Interviewer: A loop tryptophan sits at the heart of this site on a DUF1877 domain-containing protein from Luteibacter.

The target sequence is: MSMIGYFRRLNPATAQLAMTDAASADHLFTGSGAEGELDVDKAWHAIHFVLNGEPWPNPGLLSQVVFGGEPFGDDLGYGPARHLDPMTVKAIAEELRDIDPDAIVAAVDLSRLDDAEIYSGEWAANGDGSRRYIKDNLRALCTFYATAAARDEAVVAWLG

The starting nanobody is: QVQLVESGGALVQPGGSLRLSCAASGFEYPVYIERWYRQAPGKEREWVAGMMSGARLASYEDSVKGRFTISRDDARNTVYLQMNSLKPEDTAVYYCNVYDGLDYWGQGTQVTVSS

Modelled complex:
């Protein structure tokens, strides 16, 4: 079963309503390509590892890119949706501004991803295909956070 | 309100086995990421194993791969660390951690591997 990383930027009022009203929250779980929605496919775990050097969350701000936010709502199969407020979104975007997706992914030792058991595996075996896959999704995610920050938006993230 | 309670730490001989438990209570939302850390005297706390609970996606620190297994009993809301082929260097206080945007920690349980 695939685990897809989804993110959606929302104006703060809409995001707050989703956190407090179960019916409103249901609309965030469609993965339908709604306005302000991004999916990074199965690249979310590799993106986390590339940014942070470890497979799971840590206290750093770059850990919040994939795993941050306040949980709300029901279990979506892989945990609840998580909400990042606009201030956190801006801080993340600022941190990501100094990241060059081409350079950071080119520098990574793909065997380390397999050793750390990063979802979905076989990273080294796919060589440059893995690098392009991670890089393209990381670039999209960096652009996503920059857009959300520029618009003073919140972000909701989930795995679907 | 949130509580994590570890148990199962003991004194064992090298080559022995232990099963640590971490009972979780007080969470409003499904537990997201569960991890085990350990801290030997005078050392920094280090990550041992982690899992994404819903997907049962697990990963391990290199020195414990093939010897330790993280697992979960959903009915008891309990995460386990099965530790086999224990070595003296595994001696530490073991801590359960749950992450859901914030870190929650247990009190720790002592594992001592000695002749």

How do they meet?

Designer: All structures and binding outcomes here are computed, not measured. That tryptophan, the target's Trp56, is surrounded by binder Ile33, Arg35, Trp47, Met52 and Ser59. Nearby, binder Tyr32 and Tyr99 rest against target Phe67.

Interviewer: The template, our best design so far, begins as this nanobody. Its CDR2 residue Leu57 touches target Met3 and Tyr119. How does Leu57→Arg rank against it?

Designer: Far below in predicted binding, with no reliable pose. A long, charged side chain probably suits these largely nonpolar neighbours poorly.

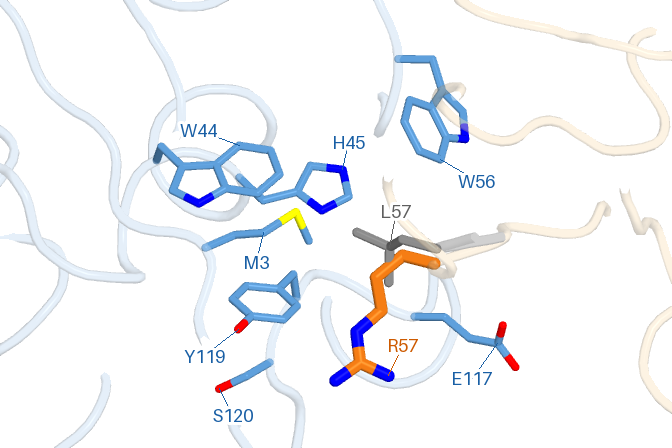
Leu57→Arg near target Met3 and Tyr119, with the old side chain gray, the new one orange and target residues blue. Throughout, dashed lines are the polar contacts of just the one model drawn; the text goes by what most predictions agree on, which may be fewer bonds.

Interviewer: In CDR1, Tyr29 lies against target Pro71, Phe72 and Pro80. Is the effect of Tyr29→Met on affinity positive, negative or null?

Designer: Strongly negative, as predicted. The model finds no dependable placement, so contacts cannot explain it, though hydrophobicity alone seems insufficient here.

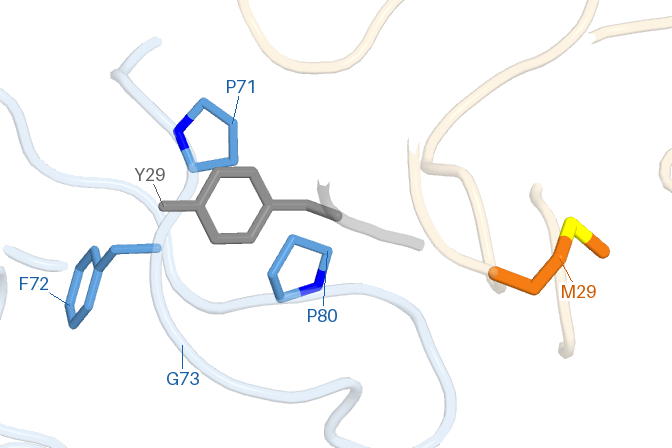
Tyr29→Met laid onto the earlier pose, beside target Pro71, Phe72 and Pro80.

Interviewer: CDR3's Tyr99 touches target Pro57 and Phe67, hydrogen-bonding to the latter's backbone. Does Tyr99→Ile give the target a stronger partner?

Designer: No, a weaker one is expected. Isoleucine touches target Pro57, Asn58 and Pro59. Binder Tyr32 shifts from target Phe67 and Arg82 to Gly79 and Pro80. Losing these Phe67 contacts may outweigh a new salt bridge from binder Arg35 to target Glu54.

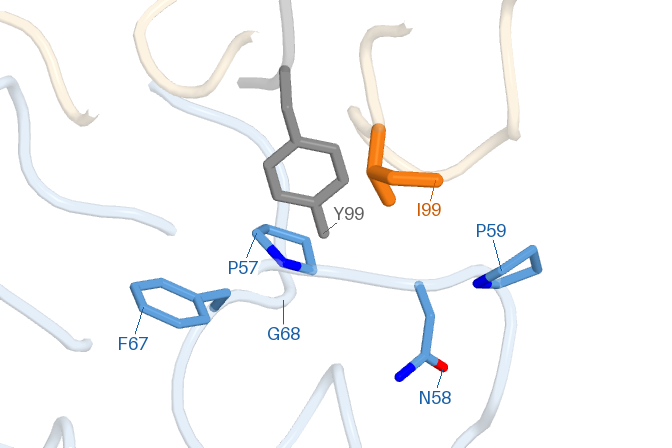
Tyr99→Ile with target Pro57, Asn58, Pro59 and Phe67.

Interviewer: CDR2's Ser59 hydrogen-bonds to target Trp56 and touches Glu117. Would Ser59→Gln lose grip?

Designer: Yes, its predicted grip loosens greatly, and no convincing complex emerges. Glutamine may be too long to make serine's bond.

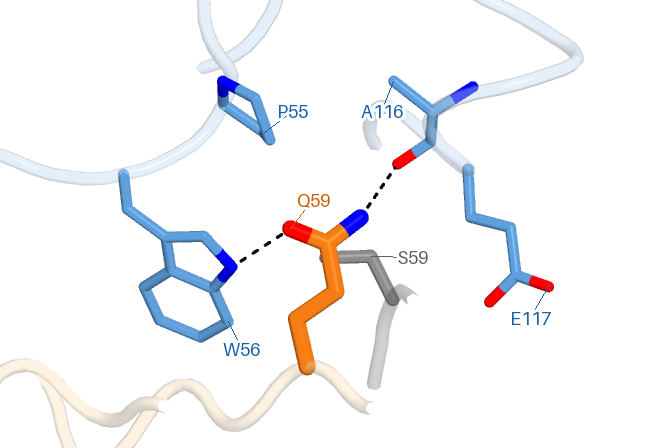
Ser59→Gln beside target Trp56 and Glu117.

Interviewer: CDR2's Met51 only grazes target Trp56, while binder Tyr99 meets target Pro57 and Phe67. Where does Met51→Ile + Tyr99→Thr rank?

Designer: Far below the template in the prediction, with its placement uncertain. Removing the tyrosine ring may hurt again, but this round cannot separate the mutations.

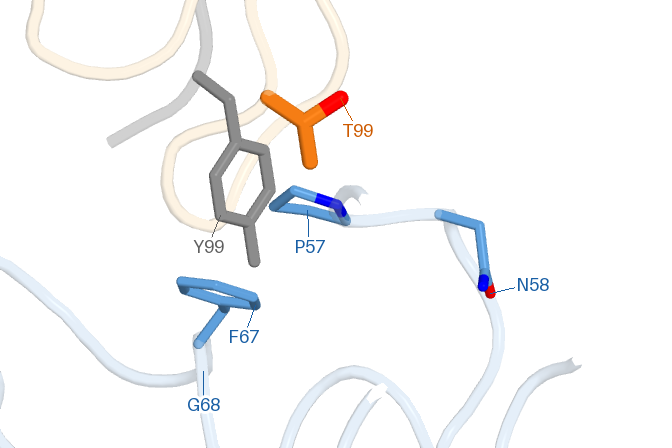
Tyr99→Thr near target Pro57 and Phe67.

Interviewer: What effect does Ser59→Asn have, replacing the hydroxyl bonded to target Trp56 with a short amide?

Designer: A negative one on computed affinity, without a trustworthy pose. Even this amide may fit poorly where the hydroxyl sits.

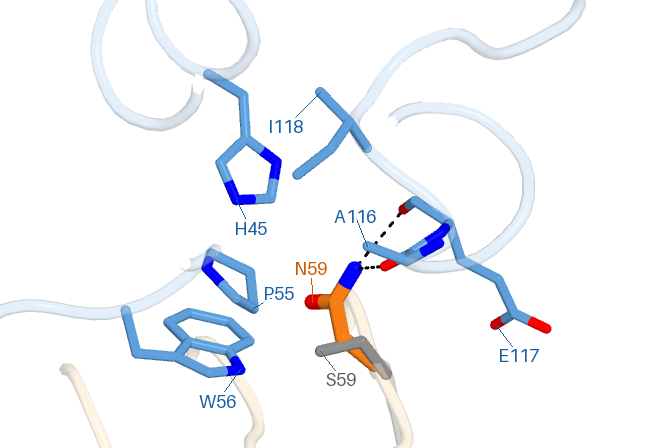
Ser59→Asn with target Trp56 and Glu117.

Interviewer: CDR2's Met52 nestles against target Trp44, Trp56 and Leu159. Does Met52→Leu make a stronger partner?

Designer: Yes, a stronger one is predicted, and it becomes the template. Leucine keeps both tryptophan contacts, though not the one with Leu159. Its compact, less flexible shape probably fits the rings better.

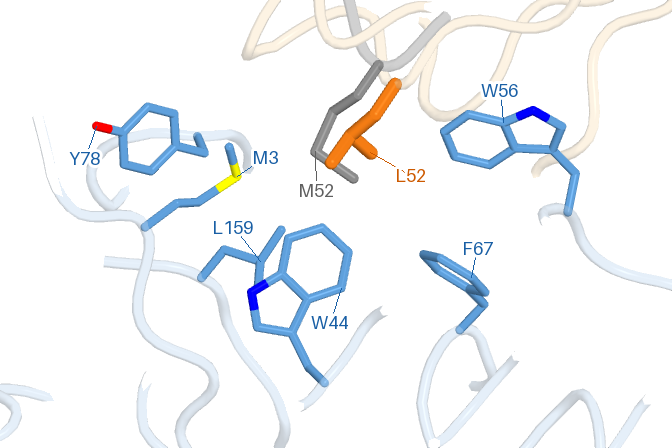
Met52→Leu among target Trp44, Trp56 and Leu159.

Interviewer: With that leucine against target Trp44 and Trp56, would Leu52→Tyr lose grip?

Designer: Yes, the modelled grip loosens sharply. Tyrosine reaches target Met3, Tyr78 and Leu159 and bonds to Tyr78's backbone, but leaves Trp44. Binder Ser59 and Tyr60 lose contacts with target Glu117, suggesting that the larger ring displaces the binder.

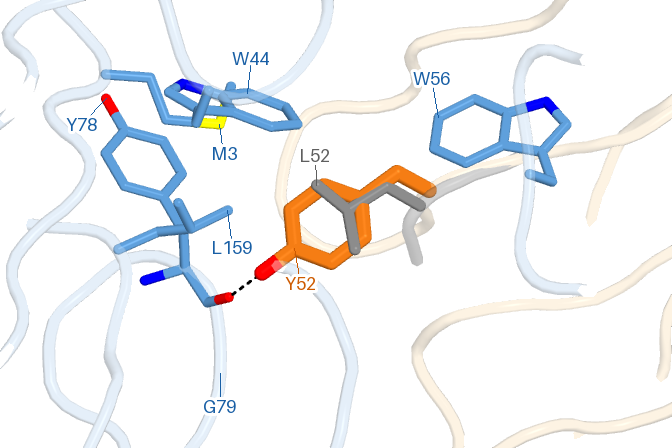
Leu52→Tyr with target Trp44, Trp56 and Tyr78.

Interviewer: CDR1's Tyr32 rests on target Phe67 and Arg82, and CDR2's Gly54 brushes target Tyr78. How does Tyr32→Arg + Gly54→Arg rank?

Designer: Far below the template in predicted binding, with no settled pose. Positive charge near target Arg82 or lost glycine flexibility could each contribute.

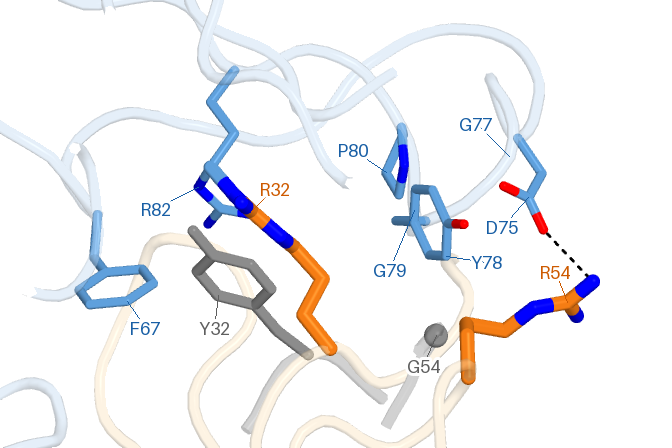
Tyr32→Arg + Gly54→Arg near target Phe67, Tyr78 and Arg82.

Interviewer: Binder Leu57 now touches target Trp44, Trp56 and Tyr119. Is Leu57→Ile positive, negative or null for affinity?

Designer: Strongly negative in the model. Isoleucine touches target Met3 and Tyr119 but neither tryptophan, and binder Asp100 loses its salt bridge to target Arg82. Branching nearer the backbone probably spoils the fit.

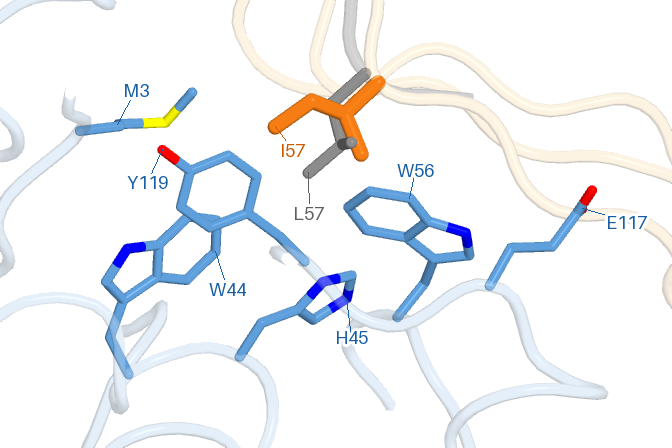
Leu57→Ile among target Met3, Trp44, Trp56 and Tyr119.

Interviewer: Binder Leu52 meets both tryptophans, and CDR2's Ala55 touches target Met3 and Tyr78. Does Leu52→Trp + Ala55→Leu make a stronger partner?

Designer: No, a much weaker one is predicted, with no credible placement. Crowding is plausible, though either enlargement could be responsible.

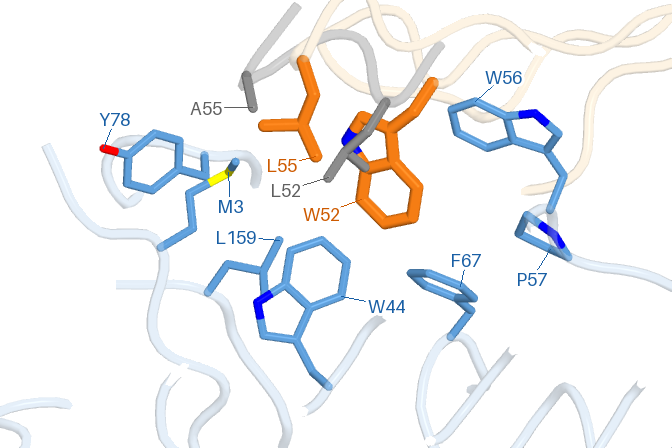
Leu52→Trp + Ala55→Leu with target Met3, Trp44, Trp56 and Tyr78.

Interviewer: Binder Ser59 still sits by target Trp56 and Glu117. Would Ser59→Arg lose grip?

Designer: Yes, its expected grip is far looser, and its pose is unresolved. Arginine could in principle pair with the glutamate, but probably lacks room.

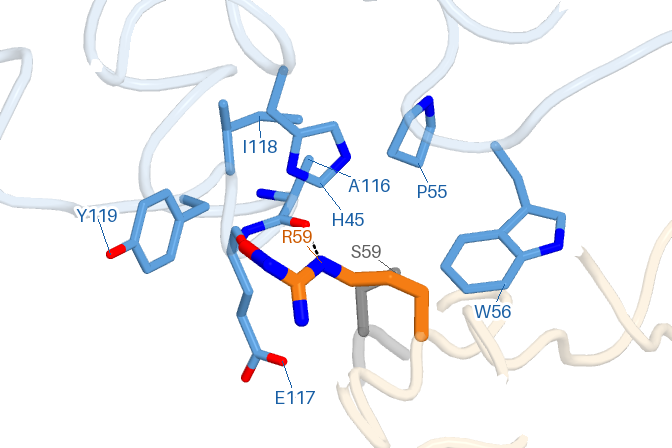
Ser59→Arg beside target Trp56 and Glu117.

Interviewer: At that same serine, bonded to target Trp56, how does Ser59→Thr rank?

Designer: Above the template in predicted binding, so it is carried forward. Threonine keeps the hydrogen bond and the contact with target Glu117, and adds packing against Trp56. Its extra methyl group likely fills a little space without displacing the hydroxyl.

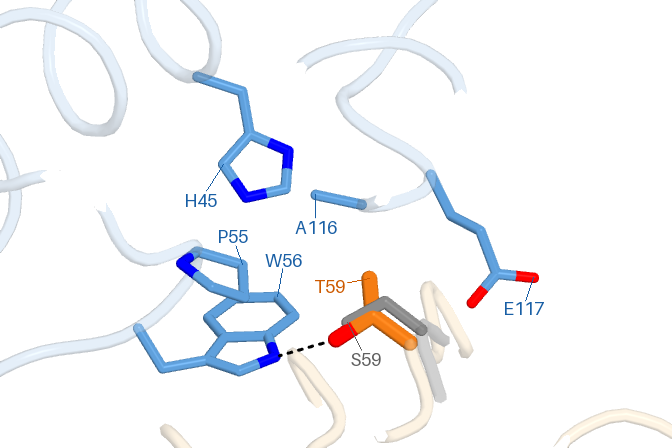
Ser59→Thr with target Trp56 and Glu117.

Interviewer: Binder Tyr29 now touches target Pro71 and Phe72, while its CDR1 neighbour Pro30 has no consistent contact. What is the effect of Tyr29→His + Pro30→Thr?

Designer: Negative for computed affinity. Histidine keeps both contacts and bonds to target Pro71's backbone, and threonine meets target Asp75. However, binder Asp100 loses its salt bridge, perhaps because the loops shift.

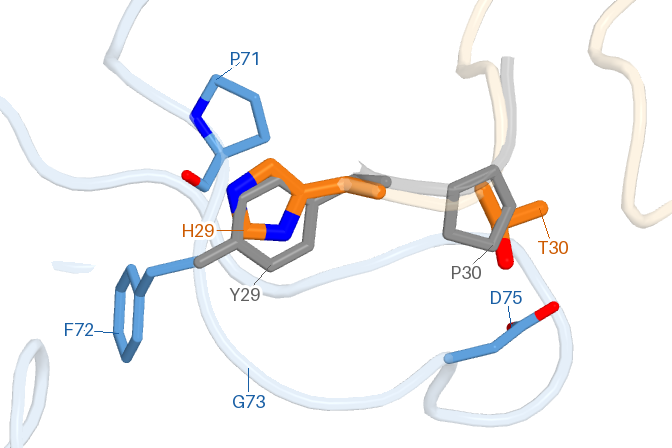
Tyr29→His + Pro30→Thr near target Pro71, Phe72 and Asp75.

Interviewer: Does Pro30→Thr alone, replacing just that unengaged proline, make a stronger partner?

Designer: No, a far weaker one is predicted. Threonine only skims target Asp75 and Pro80, binder Tyr29 leaves target Phe72, and the same salt bridge disappears. Proline probably shapes the loop, and histidine appears to soften its loss in the previous round.

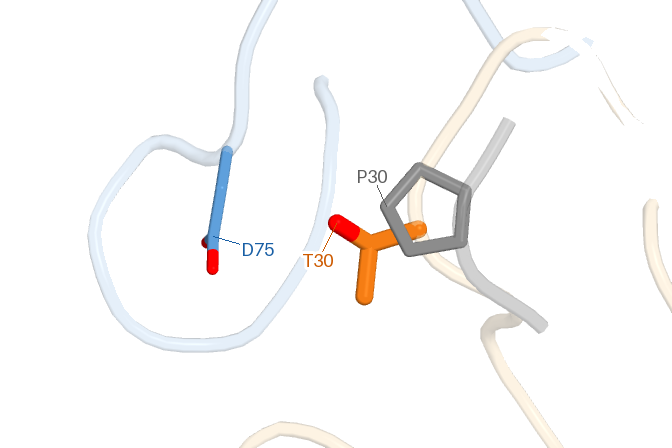
Pro30→Thr beside target Asp75.

Interviewer: Binder Tyr29 lies on target Pro71 and Phe72. CDR3's Asp100 also touches that proline and pairs with target Arg82. Would Tyr29→Ser + Asp100→Gln lose grip?

Designer: No, its predicted grip tightens, making it the template. Serine bonds to target Pro71's backbone and touches Phe72, while glutamine keeps the Pro71 contact without the salt bridge. Binder Pro30 gains target Asp75 and Pro80, and binder Tyr32 gains Pro71. CDR1 may settle closer, but neither mutation can be credited alone.

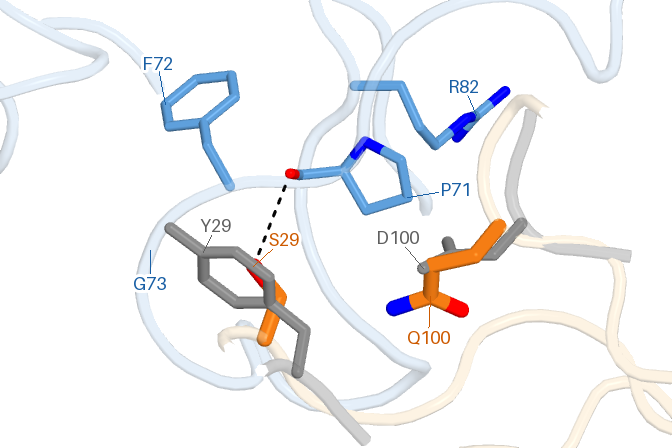
Tyr29→Ser + Asp100→Gln with target Pro71, Phe72 and Arg82.

Interviewer: Binder Ala55 sits against target Met3 and Tyr78. Where does Ala55→Trp rank?

Designer: Far below the template, as modelled. Tryptophan finds no lasting contact, binder Ser29 leaves target Phe72, and binder Tyr32 leaves target Pro71. The ring seems too large for alanine's niche.

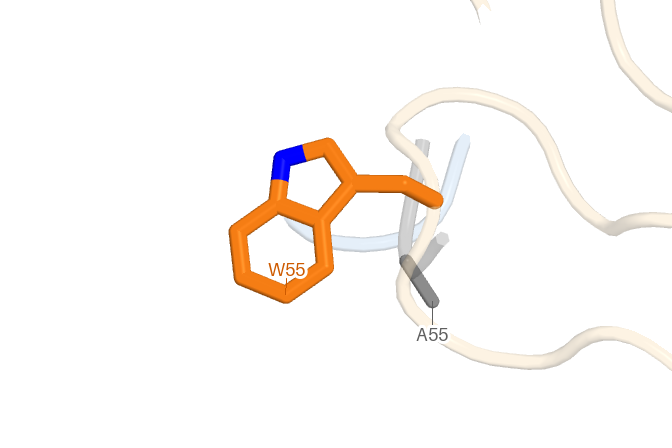
Ala55→Trp with the old binder laid onto the new pose and no target residue close enough to draw.

Interviewer: In this template, Leu52 touches target Trp44, Trp56 and Leu159. What effect does Leu52→Tyr have here?

Designer: A strongly negative one on predicted affinity. Tyrosine again bonds to target Tyr78's backbone and leaves Trp44, while binder Tyr32 loses its hydrogen bond to target Arg82. The added bond apparently cannot repay the disturbed packing.

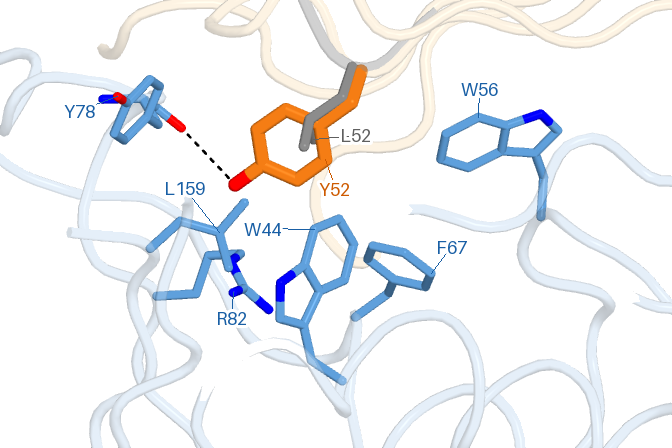
Leu52→Tyr among target Trp44, Trp56, Phe67 and Tyr78.

Interviewer: Which design is best overall?

Designer: The one carrying Tyr29→Ser + Met52→Leu + Ser59→Thr + Asp100→Gln. It is predicted to bind far better than the start, with a confidently modelled interface.

Its sequence is: QVQLVESGGALVQPGGSLRLSCAASGFESPVYIERWYRQAPGKEREWVAGMLSGARLATYEDSVKGRFTISRDDARNTVYLQMNSLKPEDTAVYYCNVYQGLDYWGQGTQVTVSS

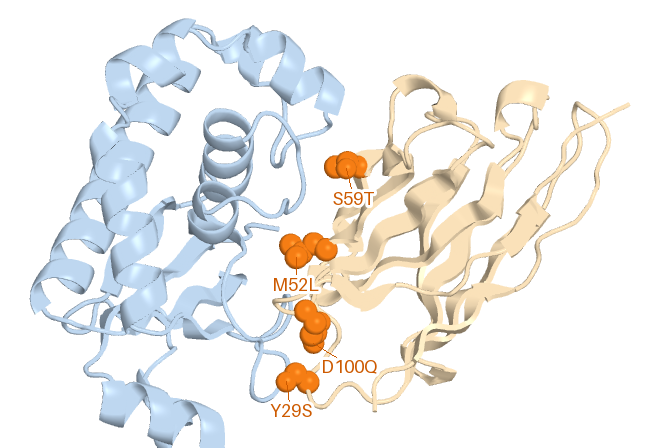
The final complex, with the target pale blue, the binder pale orange and side chains that differ from the start as orange spheres.

Interviewer: What does this target want from a binder?

Designer: The predictions favor a close fit around target Trp56 and Trp44, with leucine at binder positions 52 and 57 and a small hydroxyl side chain, preferably threonine, at 59. Binder Ile33, Arg35 and Trp47 complete the surround of Trp56, while Tyr60 and Lys65 bond to target Glu117 and Asp115, though no mutation tests those five.

Toward target Phe67 and Pro71, they favor keeping binder Pro30, Tyr32 and Tyr99, with Ser29 and Gln100 as a pair. They disfavor aromatic bulk at binder 52 or 55, arginine or isoleucine at 57, and amides or arginine at 59. Here, a new hydrogen bond or salt bridge is not expected to help if it costs the surrounding fit.